The target is a bacterial protein containing an AraC-type arabinose-binding/dimerisation domain, and the sequence used may be only one domain of it.

Target sequence: MQTASIFQNVTFQDKKPKMDLLLETNGSKEYRLAFAEGQYLKEHTTAASIIVEIVEGNIDFGVNGSKISLTKGMLVTLEPNVPHDLFAITQSIVRLSIHKKD

The binder is a nanobody, numbered sequentially along its chain rather than by an antibody scheme.

Starting sequence: QVQLVETGGGSVQAGDSLTLSCAASERLSSFHFIGWYRQVPGKEREPVAALFRRTGKINYADSVEGRFTISRDNAKNTMYLRMSSLKPEDTAVYYCAAIVIIPNRGTLYYWGQGTQVTVSS

Predicted complex (target, then binder):
Amino acid sequence: MQTASIFQNVTFQDKKPKMDLLLETNGSKEYRLAFAEGQYLKEHTTAASIIVEIVEGNIDFGVNGSKISLTKGMLVTLEPNVPHDLFAITQSIVRLSIHKKD
Amino acid sequence: QVQLVETGGGSVQAGDSLTLSCAASERLSSFHFIGWYRQVPGKEREPVAALFRRTGKINYADSVEGRFTISRDNAKNTMYLRMSSLKPEDTAVYYCAAIVIIPNRGTLYYWGQGTQVTVSS
Repeated sequence: MQTASIFQNVTFQDKKPKMDLLLETNGSKEYRLAFAEGQYLKEHTTAASIIVEIVEGNIDFGVNGSKISLTKGMLVTLEPNVPHDLFAITQSIVRLSIHKKD
Repeated sequence: QVQLVETGGGSVQAGDSLTLSCAASERLSSFHFIGWYRQVPGKEREPVAALFRRTGKINYADSVEGRFTISRDNAKNTMYLRMSSLKPEDTAVYYCAAIVIIPNRGTLYYWGQGTQVTVSS
């Protein structure tokens, strides 16, 4: 059994959100993204299915040419290779689940 | 309903300066965030400069840091973006944006109509 705390040892960095691997299983990698207010993770893709969960804060989430507000407890799934970006309207903690290929 | 009106866009040469203005229909203190986004055709709008009300923090995109300065005149409900040392890659439509966070409810977005900035080499 593996355990991790999404809130323990959270650190922030000056320019980019801090990305830390919390857990890894045969099926997924589970990351924490710690955003200081105003940090921007510019448009990118992931070659795997992902789940983005807002654990705390407010994220302006860009996808499919639109911006949507994500707040505490909201989850979004994206299929592989869908472009997206994240902008922290407030200091935010985000869980990123990256699904491993079969 | 909040309205934002941008002015000050135009065509200039590389190395020139421009100042954009965003006049708001409400006090700037009503917004959690007020700032500037820009959009190059075929790409998403990206944040350029932001002023966060609670902290007074100002954030700039890496590509404009040191060249662009955000400021405000609260008496006129107006935010400014002074752009210096302009480069061709700064060519975009610039949007003023304001955000109100409603606790436990979500975010309200207000956008201006955009103003074109074109920088020739």

The site spans several target strands and their neighbouring loops. It offers hydrophobic side chains at Tyr40, Phe87 and Ile89, an acidic edge at Glu37 beside Gly38, and a polar patch of Asn58, Asp60 and Ser69. All structures and binding changes here are computational predictions, not measurements. Each step mutates the working design, the best nanobody so far, and is compared with it.

## Step 1: H32Y + K57S + I102R

H32Y + K57S + I102R is predicted to diminish binding, and the starting design stays. His32 in CDR1 and Lys57 in CDR2 hydrogen-bond to the target's backbone at Ile89 and Glu37, respectively, while Ile102 in CDR3 has no stable contact. Serine may be too short to replace the lysine, but the variant cannot be placed reliably, so the cause is unresolved.

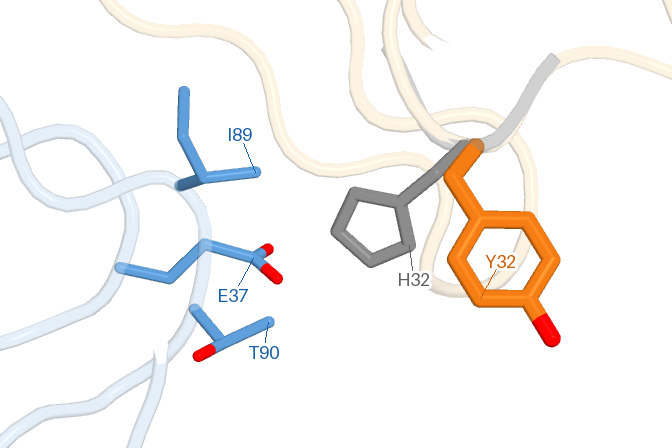
H32Y is laid onto the earlier design's pose near target Glu37, Ile89 and Thr90, with the old side chain gray, the new one orange and target residues blue. Each close-up shows one of several predicted models, with close polar atoms joined by dashes; a bond that most other predictions lack is treated as absent in the text.

## Step 2: F33W + A50H + I101T

F33W + A50H + I101T is predicted to be damaging and is dropped. Phe33 rests on the target's Phe87, which Ala50 in CDR2 only grazes, and Ile101 in CDR3 lies against target Asn58 and Ile89. Crowding near Phe87 or lost hydrophobic surface could be responsible, but no trustworthy pose emerges to distinguish them.

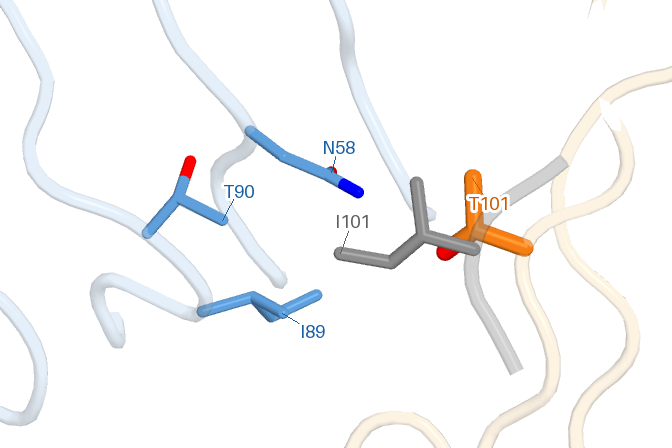
I101T is shown with target Asn58, Ile89 and Thr90.

## Step 3: F33L + T107S

F33L + T107S is predicted to boost binding and becomes the working design. Leu33 keeps the contact with target Phe87. In CDR3, Thr107's hydrogen bonds to target Asn58 and Ser69 give way to a backbone bond from Ser107 to Ser69. In the framework, Tyr37 trades its bond to target Asp60 for packing on Phe87, and Glu44 meets target Asp85. Smaller side chains may let the surfaces settle together, though neither mutation is tested alone.

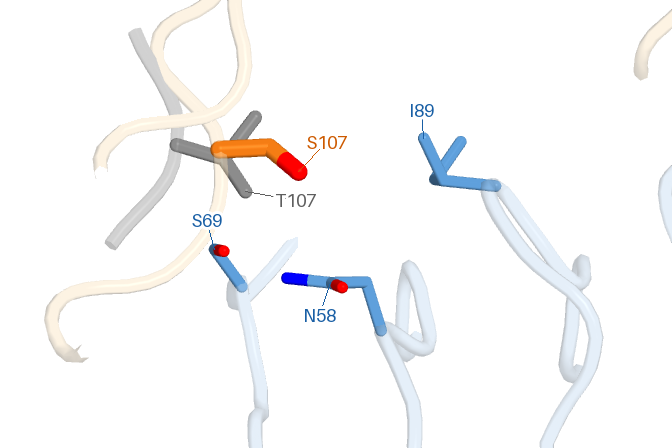
T107S is shown with target Asn58, Ser69 and Ile89.

## Step 4: F52H + R105F

F52H + R105F is predicted to diminish binding sharply and is discarded. Phe52 in CDR2 covers the target's Glu37, Gly38 and Ile89, whereas Arg105 in CDR3 merely brushes target Thr71. Replacing the well-packed ring with a smaller, polar one is the likelier cause, although the variant has no dependable pose.

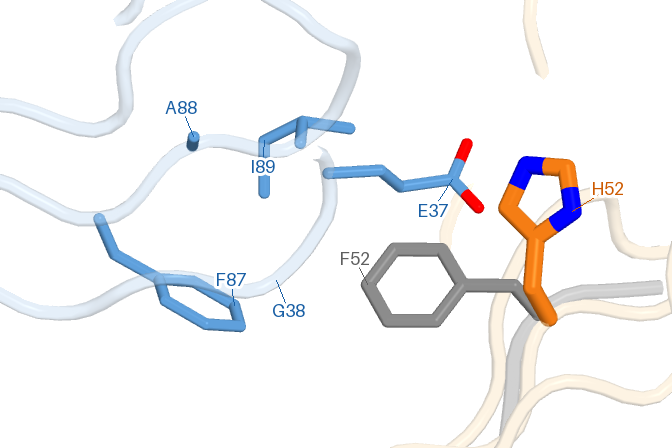
F52H is laid onto the earlier design's pose beside target Glu37, Gly38, Phe87 and Ile89.

## Step 5: F52T

F52T alone is predicted to be damaging, so Phe52 stays. The variant's placement is uncertain, but a short, branched threonine probably cannot span the target surface from Gly38 to Ile89 as the ring does.

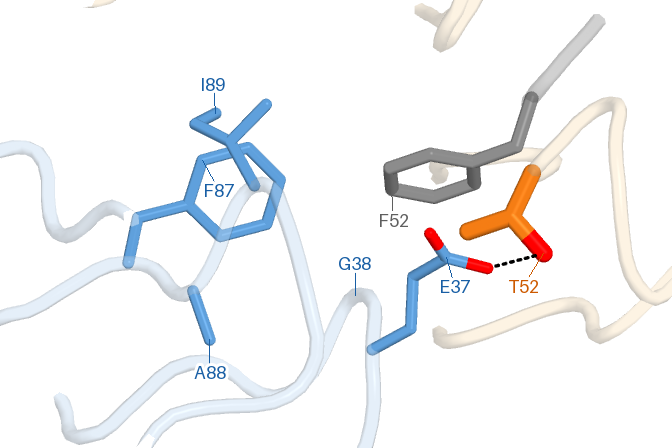
F52T is shown with target Glu37, Gly38, Phe87 and Ile89.

## Step 6: H32Y + I99G + S107T

H32Y + I99G + S107T is predicted to be tolerated, without a gain that would carry it forward. Tyr32 replaces histidine's bond to the target's Ile89 backbone with one to Glu37, and lies against Ile89 and Thr90. Gly99 in CDR3 loses its contact with target Ile89. Thr107 keeps the backbone bond to target Ser69 and reaches Ile89, as does Leu33, which leaves Phe87. These neighbours may compensate for the missing isoleucine.

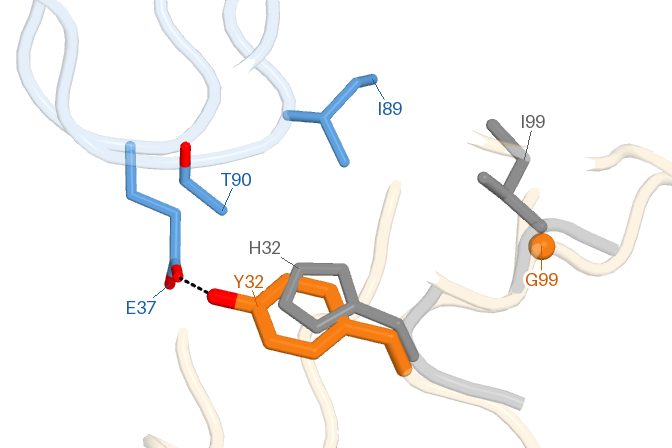
H32Y and I99G are shown with target Glu37, Ile89 and Thr90.

## Step 7: F52N

F52N is predicted to be severely damaging and is not kept. Again no reliable pose results. Like threonine, asparagine is small and polar, which suggests that this patch of the target needs the broad hydrophobic face of the binder's Phe52.

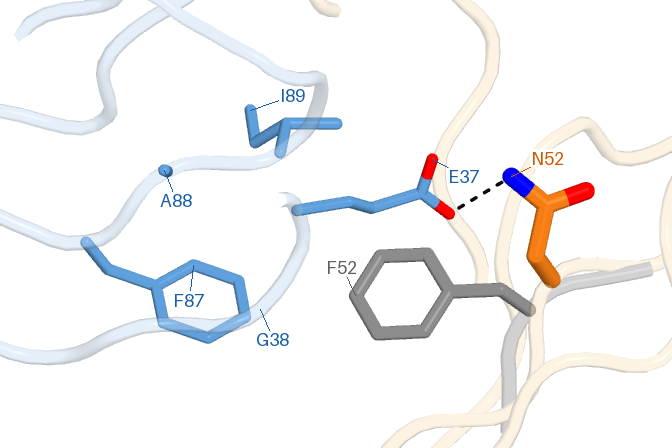
F52N is shown with target Glu37, Gly38, Phe87 and Ile89.

## Step 8: N59V

N59V is predicted to be advantageous and joins the working design. Asn59 in CDR2 leans on the target's Gly38, having lost the backbone hydrogen bond it made at the start. Valine keeps that packing and also reaches target Phe87, so a nonpolar side chain plausibly suits the spot better than an unpaired amide. Binder Tyr37 regains its bond to target Asp60, while Glu44 leaves target Asp85.

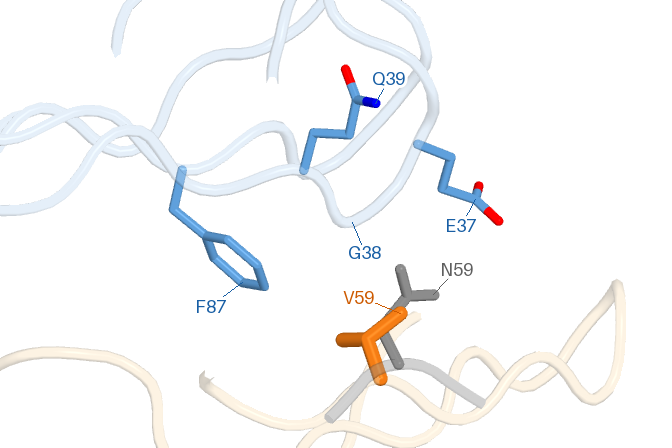
N59V is shown with target Glu37, Gly38, Gln39 and Phe87.

## Step 9: Y109N

With Y109N, binding is predicted to rise again, and the mutation is kept. Tyr109 in CDR3 hydrogen-bonds to the target's Asp60 and presses against Asp60 and Ser69. Asparagine retains only the bond. Removing the ring may make room for binder Ser107, which gains another bond to Ser69. In the framework, Asp62 forms a salt bridge with target Lys15, and Glu44 returns to target Asp85.

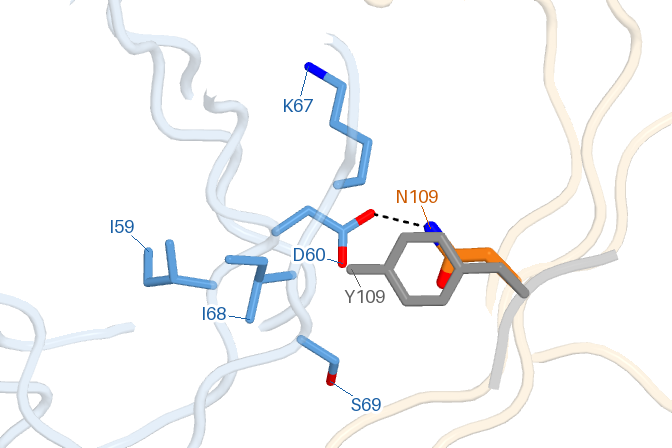
Y109N is shown with target Asp60, Lys67 and Ser69.

## Step 10: F52L + S107V

F52L + S107V is predicted to diminish binding greatly and is rejected. Leu52 still touches the target's Glu37 but misses Gly38 and Ile89. Val107 replaces serine's hydrogen bonds to target Asp60 and Ser69 with packing against Asn58 and Ser69. Either loss could explain the result, and added packing from binder Thr55 and Val59 does not rescue it.

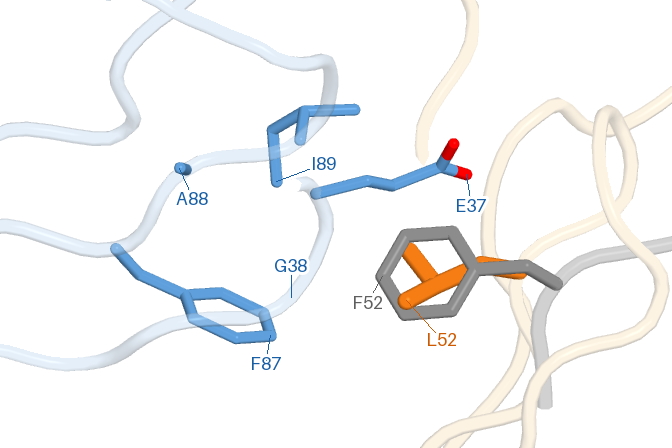
F52L is shown with target Glu37, Gly38, Phe87 and Ile89.

## Step 11: L33N + V59G

L33N + V59G is predicted to be highly damaging, and the working design stands. Asn33 gives up leucine's hold on target Phe87 and only skims Ile89, while Gly59 loses valine's contact with target Gly38. Both remove nonpolar packing, probably leaving the interface poorly filled.

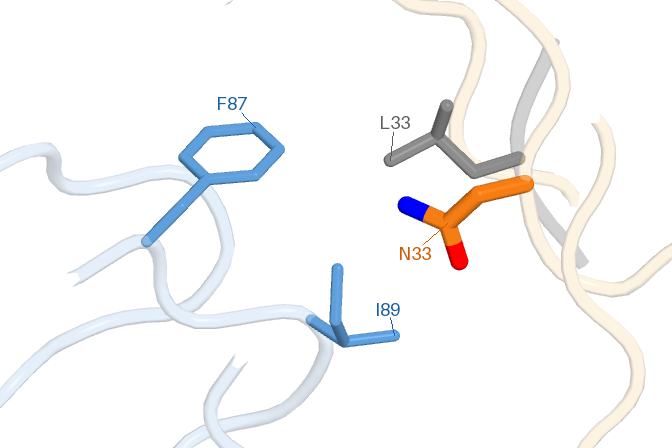
L33N is shown with target Phe87 and Ile89.

## Step 12: T55N + I99V

T55N + I99V is predicted to leave binding about the same and is not adopted. Asn55 in CDR2 loses threonine's hydrogen bond to the target's Glu37, but binder Arg54 forms a salt bridge there, perhaps offsetting the loss. Val99, though shorter than isoleucine, still reaches target Ile89.

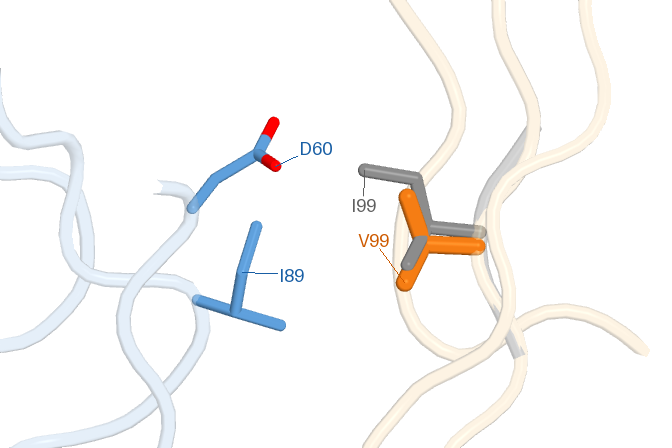
I99V is shown with target Asp60 and Ile89.

## Step 13: S29F

S29F is predicted to be neutral and is left out. Neither side chain at this CDR1 position engages the target consistently, so the added ring appears to have nothing to pack against.

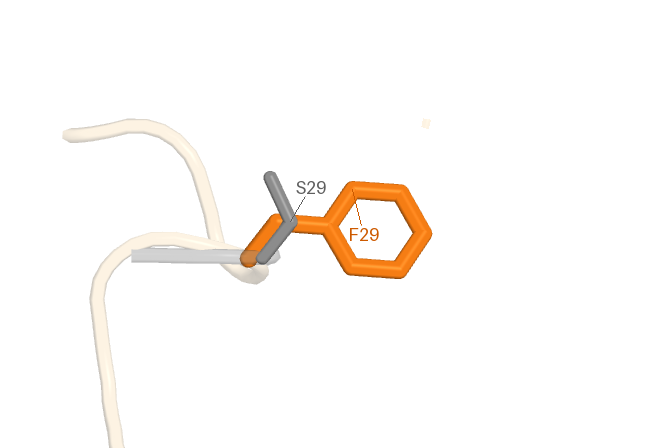
S29F is shown with no target residue close enough to draw.

## Step 14: H32Y + I99L + S107L

A large predicted loss of binding rules out H32Y + I99L + S107L. Tyr32 makes the same contacts as in step 6, and Leu99 stays on target Ile89. Leu107 lies against target Asn58, Ser69 and Ile89 but loses the bonds to Asp60 and Ser69, and binder Ile101 comes off Ile89. Together with step 10, this suggests that a hydrophobic residue at 107 suits the polar patch poorly, though neither step isolates it.

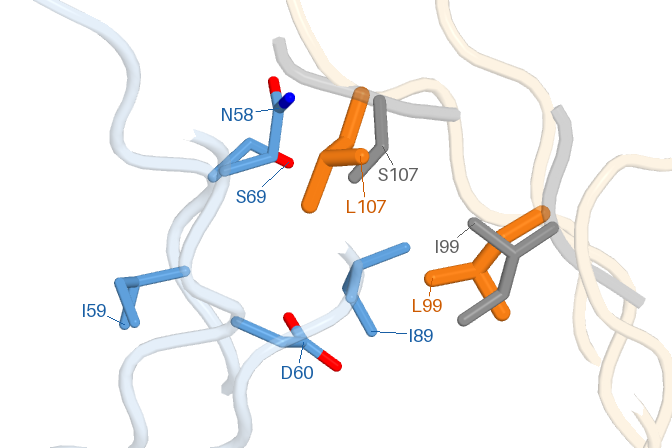
S107L and I99L are shown with target Asn58, Asp60, Ser69 and Ile89.

## Step 15: R53N + T55S + I99V

R53N + T55S + I99V is predicted to boost binding, and all three mutations are carried forward. Position 53 in CDR2 has no lasting contact before or after. Ser55 preserves the hydrogen bond to target Glu37, and Val99 the packing on target Ile89. Binder His32 now also packs against Ile89, while Asp62 loses its salt bridge to target Lys15. These modest shifts do not clearly explain the gain.

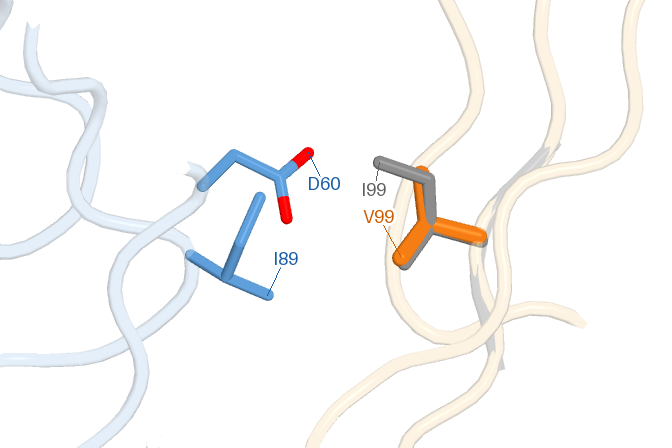
I99V is shown with target Asp60 and Ile89.

## Step 16: L33S + G106F

L33S + G106F is predicted to diminish binding and is set aside. Ser33 loses leucine's contact with target Phe87. In CDR3, Gly106 only brushes target Asn58, Ser69 and Thr71, and phenylalanine adds no real packing. The result echoes step 11, although replacing a flexible glycine may also strain the loop.

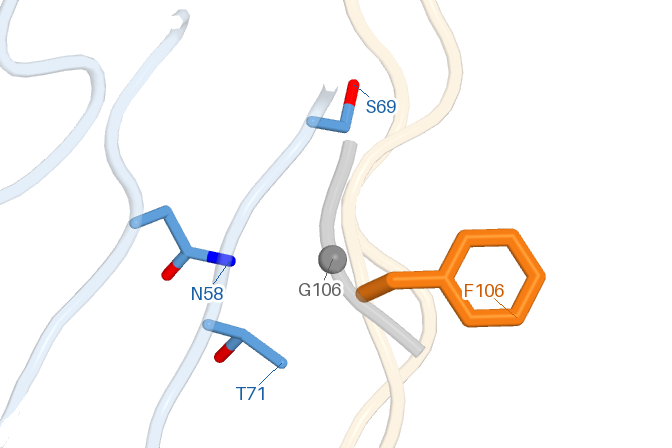
G106F is shown with target Asn58, Ser69 and Thr71.

## Step 17: R54K + N104G

R54K + N104G is predicted to be tolerated but no better, so the working design is unchanged. Neither position 54 in CDR2 nor 104 in CDR3 holds a persistent target contact with either side chain, which fits the lack of effect.

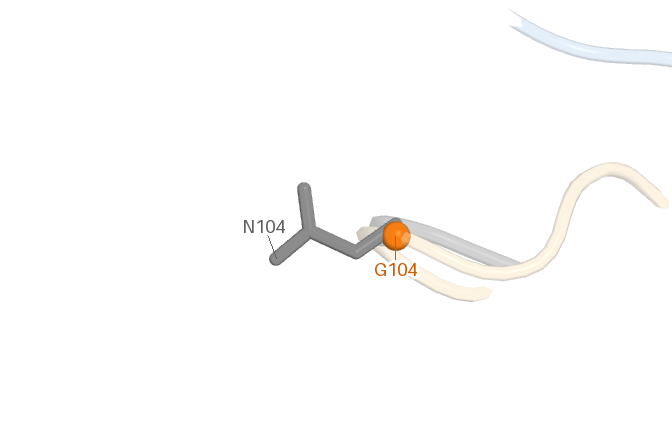
N104G is shown with no target residue close enough to draw.

## The final design and its site

The best design comes from step 15 and carries F33L + R53N + T55S + N59V + I99V + T107S + Y109N. It is predicted to bind far better than the start, with a confidently modelled interface.

Final sequence: QVQLVETGGGSVQAGDSLTLSCAASERLSSFHLIGWYRQVPGKEREPVAALFNRSGKIVYADSVEGRFTISRDNAKNTMYLRMSSLKPEDTAVYYCAAVVIIPNRGSLNYWGQGTQVTVSS

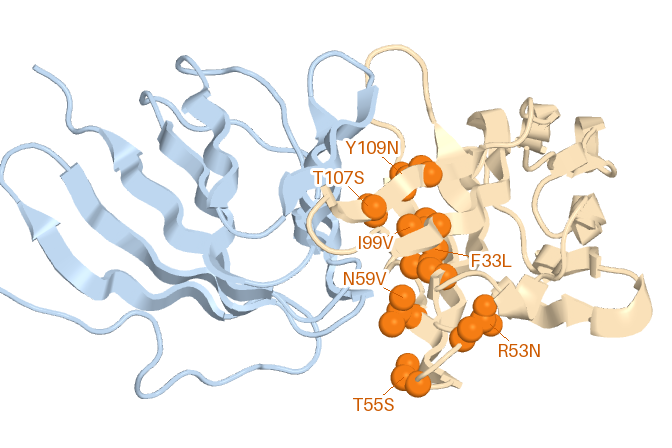
The final complex has the target in pale blue, the binder in pale orange and side chains that differ from the start as orange spheres.

The predictions favor nonpolar cover for the target's Gly38, Phe87 and Ile89. On the binder, that means phenylalanine at 52, valine at 59 and a medium-sized hydrophobic residue such as leucine at 33, with His32, Val99 and Ile101 gathered around target Ile89. Framework Tyr37, Glu46 and Pro47 extend the packing over target Phe87 and Tyr40, while Glu44 and Arg45 bond along the target's Val63 to Lys67 stretch. These framework positions remain untested.

At the polar edges, the predictions favor hydrogen-bonding side chains, mostly small ones: binder Ser107 and Asn109 for target Asp60 and Ser69, and binder Ser55 and Lys57 for target Glu37. They argue most clearly against replacing Phe52. On the less direct evidence of combined mutations, they also disfavor small polar residues at 33, glycine at 59 and hydrophobic residues at 107.